# Side-chain swaps in a nanobody against a Helcococcus ATPase domain protein

A tyrosine was the only aromatic residue in the largely helical site studied here, on a histidine kinase/HSP90-like ATPase domain-containing protein from Helcococcus. All structures were models, and the effects on binding are computed estimates that no experiment has tested.

Target sequence: MDNIKIDLPSNPQYLQMLRLSTASIANKVGFDIDKVEDVKVVVSEIFTYLLPDNDRILVNFDLSEKGLSICFVRNKIEKEEGLNDANFEIKKQILLYLSDDLQLEDEKITVIINKE

Starting nanobody (VHH): QVQLQESGGGLVQPGGSLRLSCAASGSVLTIFLAGWYRQAPGKQREQVATIHNEYDIDYADSVKGRFTISRDNAKNTVYLQMNSLKPEDTAVYYCNARALTRRGRIEDSWGQGTQVTVSS

Numbering is sequential along each chain, without an antibody scheme. Initially, the binder's T30, F32, L100 and I106 covered a hydrophobic patch formed by target V41, I90, I94, Y97 and L98. In CDR2, binder H52 hydrogen-bonded to target S44 and E45, and Y55 rested against target P12 and L51. Salt bridges joined binder D56 to target R19 and binder R98 to target D38.

Every swap was in the binder, and each mutant was compared with the parent sequence, the best design up to that point.

## 1. L29N, G104Q, I106L

This mutant ranked far worse. In CDR3, I106 had lain against target I94, Y97 and L98, while L29 and G104 only grazed the target. Leucine's different branching may have fitted poorly, but the complex could not be modeled reliably.

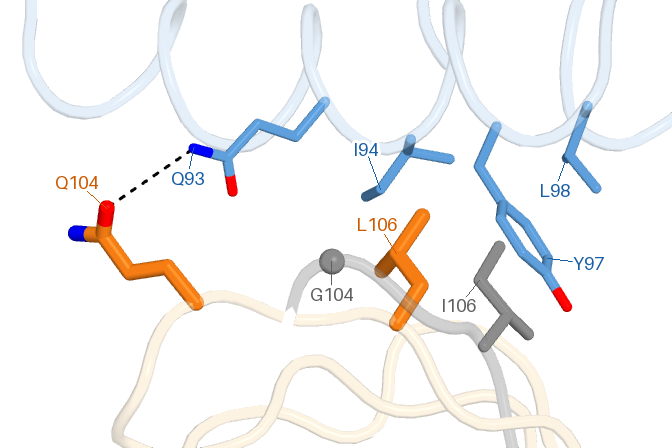
I106L and G104Q near target Q93, I94, Y97 and L98, with old side chains gray, new ones orange and target residues blue. In every panel, a dashed line is a polar contact in that particular model; the text counts only contacts that most of the models share.

## 2. F32Y, N53S, R102L, R105I

Predicted affinity fell sharply. Of these residues, only F32 in CDR1 had made substantial contact, with target V41 and I94. A hydroxyl could be costly in that nonpolar setting, although no dependable model emerged to show it.

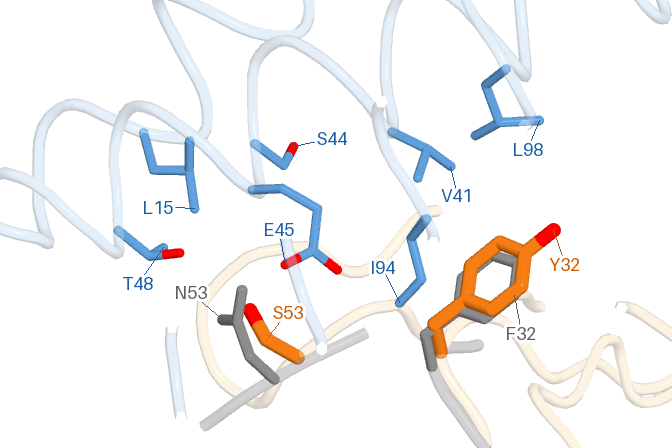
F32Y and N53S near target V41, S44, T48 and I94.

## 3. G104I, R105G, I106L

The mutant was a much poorer predicted binder, and its placement was uncertain. All three CDR3 residues had bordered target Y97. Moving a glycine along the loop may have altered the backbone presenting residue 106.

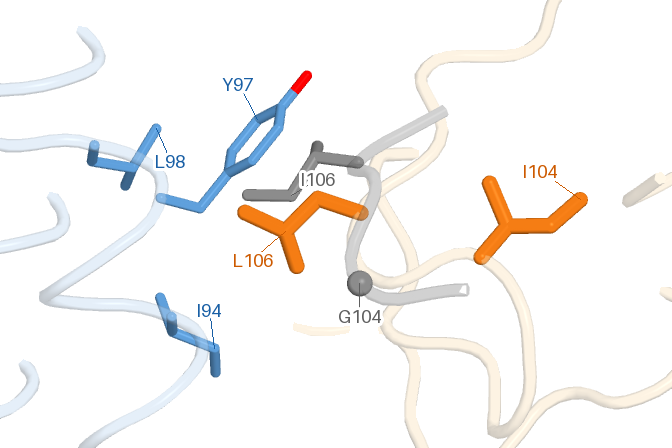
G104I and I106L beside target I94, Y97 and L98.

## 4. L33Q, A34G, R105P

These swaps ranked worse. L33 and A34 had lacked consistent target contacts, and R105 only brushed target Y97. Proline may have constrained CDR3, but no trustworthy binding geometry was obtained.

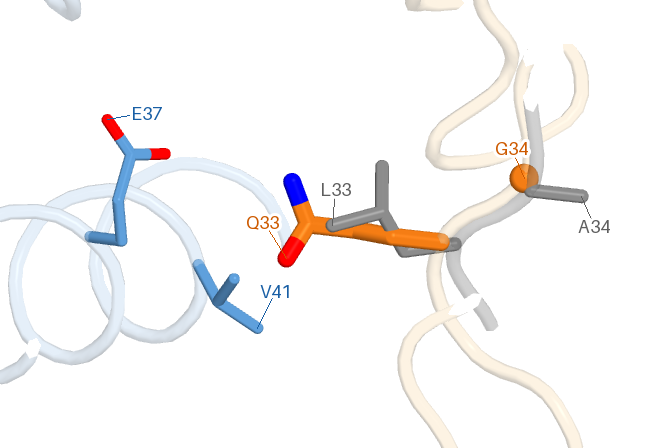
L33Q and A34G near target E37 and V41.

## 5. L29S, L100Q, G104R, I106V

Binding was predicted to be much weaker, and the new contacts were unresolved. L100 in CDR3 had leaned on target Q93 and I94, so glutamine plausibly put a polar group where a hydrocarbon fitted better.

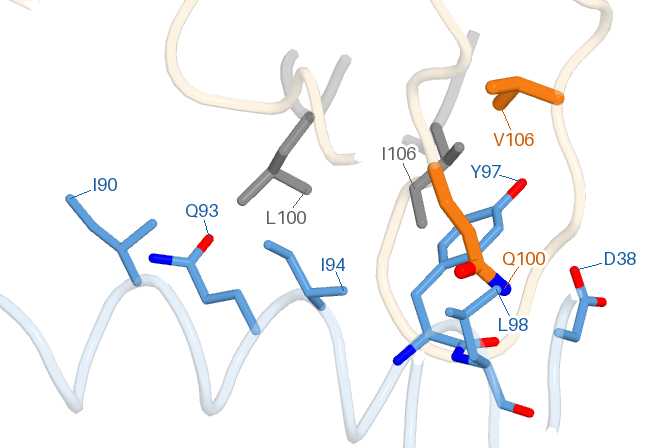
L100Q and I106V near target Q93, I94, Y97 and L98, with the mutant overlaid on the earlier design's pose.

## 6. T30W, I106V

The pair ranked far below the parent sequence. It greatly enlarged the CDR1 residue touching target I90 and trimmed the CDR3 residue touching target I94, Y97 and L98. Without a reliable model, neither swap could be blamed.

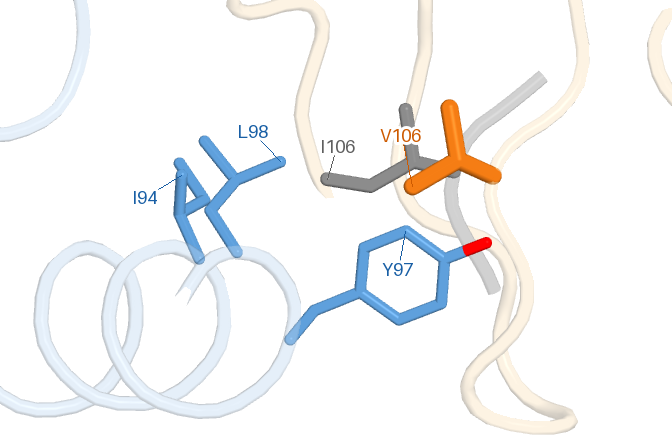
I106V beside target I94, Y97 and L98.

## 7. F32H, D56E, L100A, G104W

Predicted affinity dropped steeply, with no convincing docked arrangement. Glutamate kept the charge that had paired with target R19 but lengthened its reach. F32H and L100A both reduced the hydrophobic surface available to target I94, a likely cost.

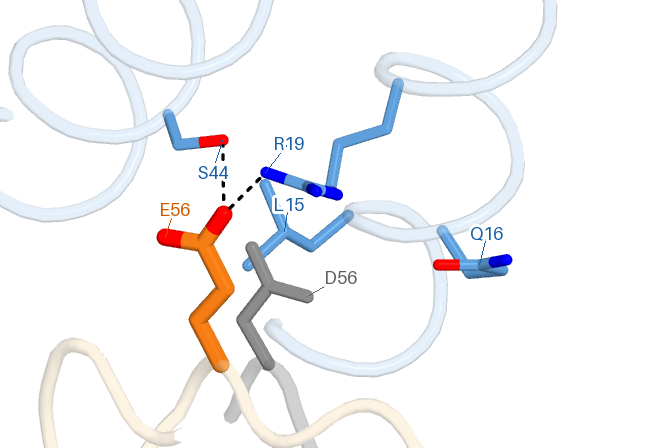
D56E near target L15, Q16, R19 and S44.

## 8. T30W, E54Q

This mutant was predicted to bind far worse. T30 had contacted target I90, whereas E54 in CDR2 had no persistent partner. Tryptophan may have been hard to accommodate in the starting background, though the model was too uncertain to tell.

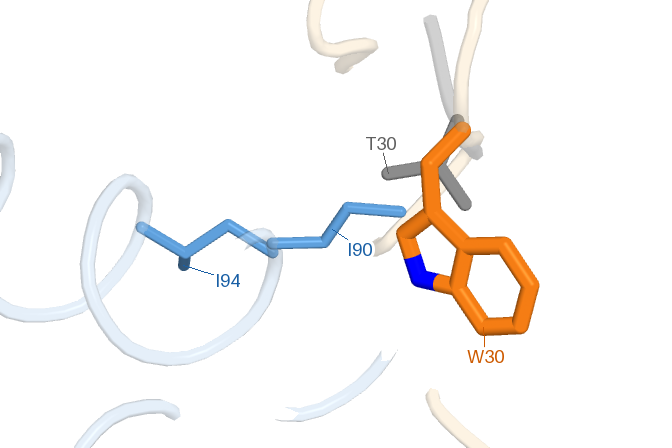
T30W beside target I90 and I94.

## 9. L29G, L100T, I106V

The result was a much poorer predicted binder, without a well-defined complex. L100 and I106 had both touched target I94, and shortening them together may have left it poorly covered. The starting nanobody remained the parent sequence.

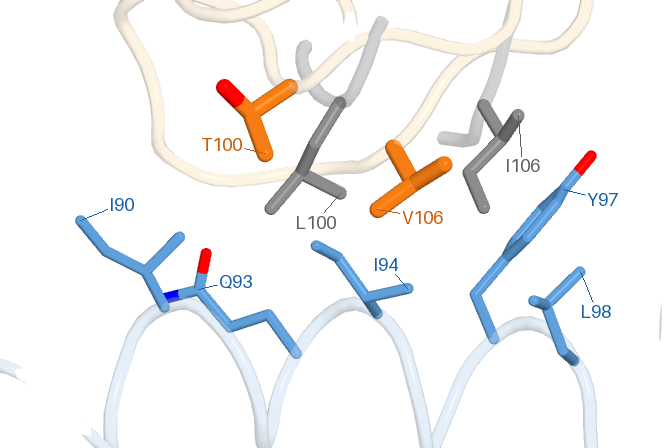
L100T and I106V near target Q93, I94, Y97 and L98.

## 10. A34G, D56G, I57F

This mutant ranked better and became the parent sequence. Glycine at 56 gave up the salt bridge to target R19 and the hydrogen bond to target S44. F57 gained a backbone hydrogen bond to target Q16, while G34 stayed out of contact.

Binder L29 now met target I90, and binder L33 met target E37 and V41, although I106 lost target L98. Removing the aspartate may have let the loops settle differently, but no swap was tested alone.

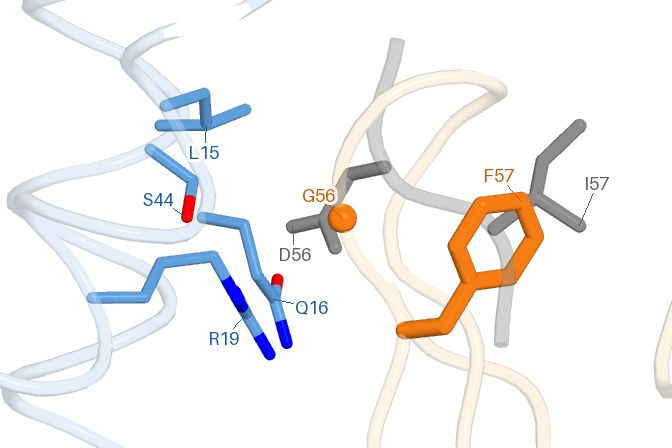
D56G and I57F near target L15, Q16, R19 and S44.

## 11. G56D, F57I, R103S, D108H

Predicted binding was far weaker. D56 recovered its bonds to target R19 and S44, but the link to target Q16 and the new L29 and L33 contacts disappeared. Residues 103 and 108 remained off the interface. Restoring a salt bridge thus did not guarantee a better design.

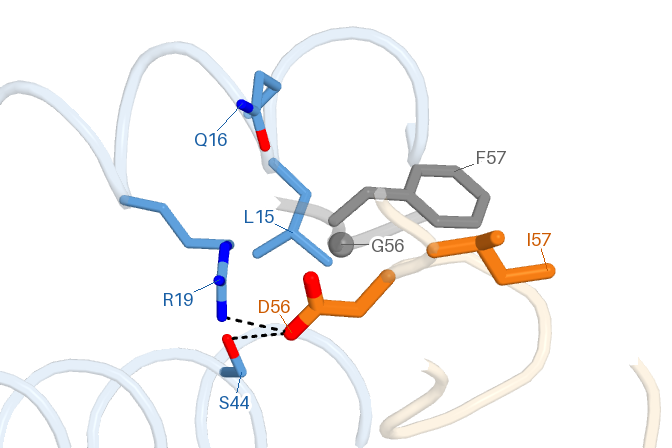
G56D and F57I near target L15, Q16, R19 and S44.

## 12. T30W, L33Q, A99G, I106V

Predicted affinity rose, and all four swaps were carried forward. T30 had by now only skimmed target I90, whereas W30 sat firmly against it. Q33 loosened contact with target E37 and V41, V106 kept target Y97, and G99 had no partner.

Binder H52 moved from target S44 and E45 toward K40, hydrogen-bonding to target R19 and E37. T30W with I106V had ranked far worse in mutant 6, so their effect apparently depended on the surrounding sequence.

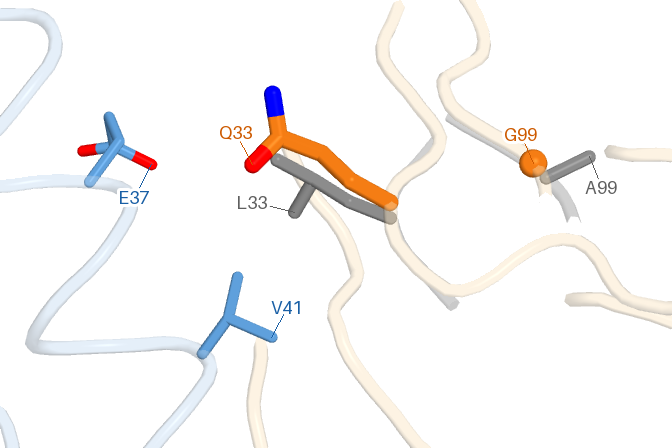
L33Q and A99G near target E37 and V41.

## 13. E54Q, D108K

The mutant was predicted to bind much more tightly and became the parent sequence. Residue 54 still only brushed target T48, and residue 108 stayed clear of the target, yet binder W30 spread onto target N87, K91 and I94.

The swapped residues' own contacts did not explain the gain. Less negative charge may have suited a site containing target E37, D38 and E45, although removing either acid had not rescued mutants 8 and 11.

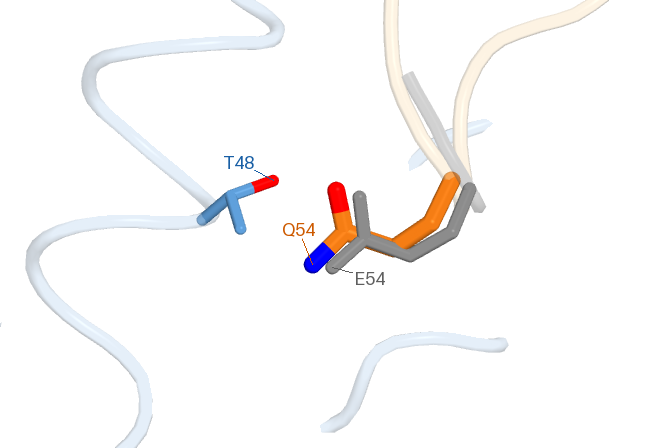
E54Q beside target T48.

## 14. N53D, Y55G, R98V, V106F

This combination ranked far worse. N53 had hydrogen-bonded to target T48 and the backbone of S44, whereas D53 put a negative charge near target E45. G55 abandoned target P12, T48 and L51, and V98 lost the salt bridge to target D38.

F106 reached target Q93, I94 and Y97, but the binder shifted and W30 lost much of its contact. These losses probably outweighed the added packing.

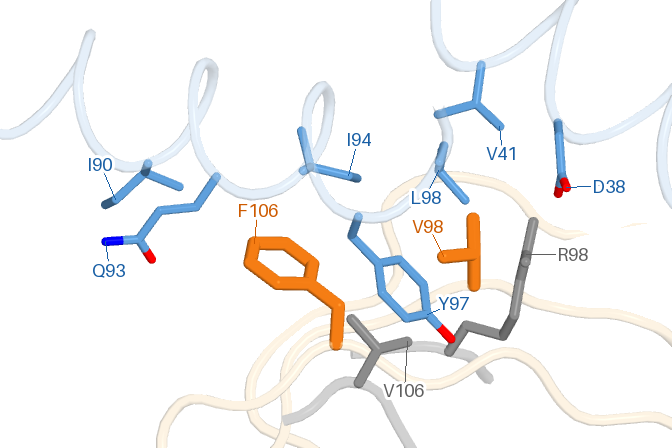
R98V and V106F near target D38, V41, I94 and Y97.

## 15. F32M, G56Y

The pair gave a far poorer predicted binder that could not be placed reliably. F32 had contacted target V41, I94 and L98, and flexible methionine may have replaced its ring poorly. Tyrosine might also have crowded target L15 and R19, which G56 just touched.

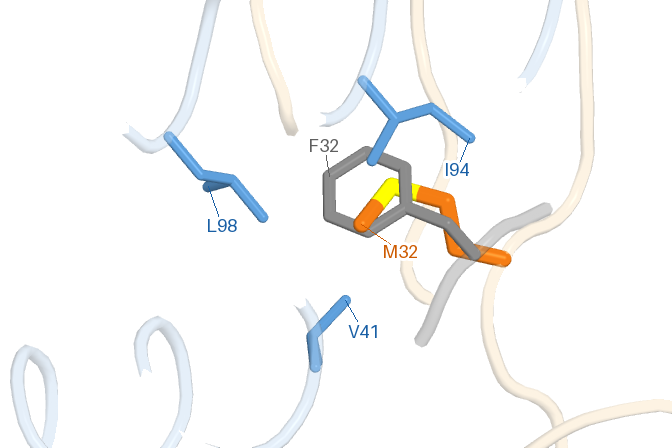
F32M beside target V41, I94 and L98.

## 16. W30L, V106I

Predicted affinity fell markedly. L30 kept target I90 and K91 but lost N87 and I94. I106 regained target L98 as binder F32 lost it. Leucine was probably too small to replace the broad indole in this background, though V106I may have contributed.

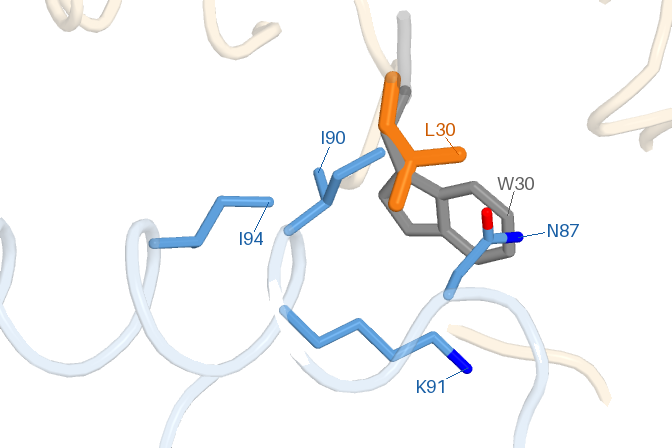
W30L beside target N87, I90, K91 and I94.

## 17. H52Y, N53Q, L100Q

Binding was predicted to be much worse. Y52 hydrogen-bonded to target E37 and K40 but no longer to R19. Q53 lost the bonds to target S44 and T48, and Q100 kept target I94 while losing I90 and Q93. The binder shifted, and W30 left target N87, I90 and K91, suggesting that the longer CDR2 side chains or the polar Q100 disturbed the overall fit.

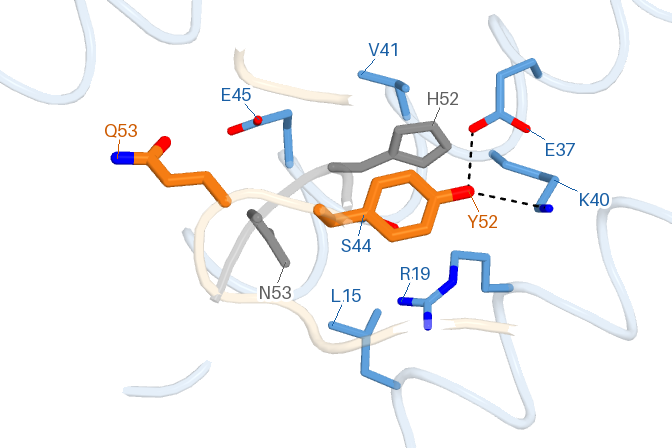
H52Y and N53Q near target R19, E37, K40 and S44.

## The final design and what the predictions favor

Mutant 13 was the best overall, ranking far better than the start with a confidently modeled interface. It carried T30W, L33Q, A34G, E54Q, D56G, I57F, A99G, I106V and D108K.

Final sequence: QVQLQESGGGLVQPGGSLRLSCAASGSVLWIFQGGWYRQAPGKQREQVATIHNQYGFDYADSVKGRFTISRDNAKNTVYLQMNSLKPEDTAVYYCNARGLTRRGRVEKSWGQGTQVTVSS

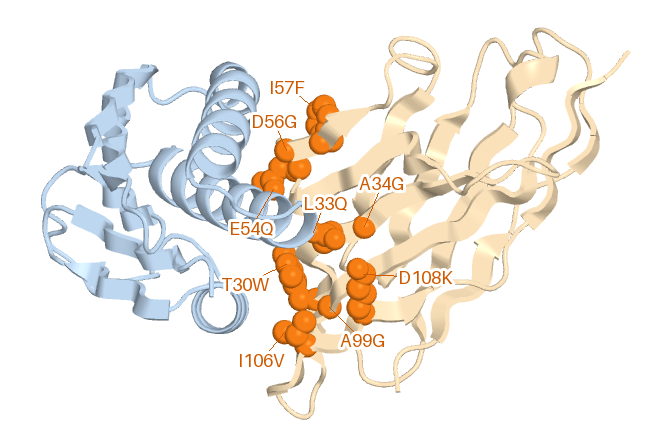
The final complex, with the target pale blue, the binder pale orange and side chains differing from the start as orange spheres.

The predictions favored hydrophobic cover around target I90, I94 and Y97, supplied by binder W30, F32, L100 and V106, with aromatic Y55 against target P12 and L51. On the polar side, they favored compact hydrogen-bonding residues: binder H52 for target R19 and E37, and N53 for target S44 and T48. Binder R98 paired with target D38, and binder D58 with target R19 and K40, despite lying near target E37.

Because swaps came in groups, individual preferences remained inferences. The models favored glycine at binder position 56 alongside F57, and less negative charge at 54 and 108. They argued against polar or smaller replacements for F32 and L100, an acid near target E45, and shrinking W30 once the surrounding loops accommodated it.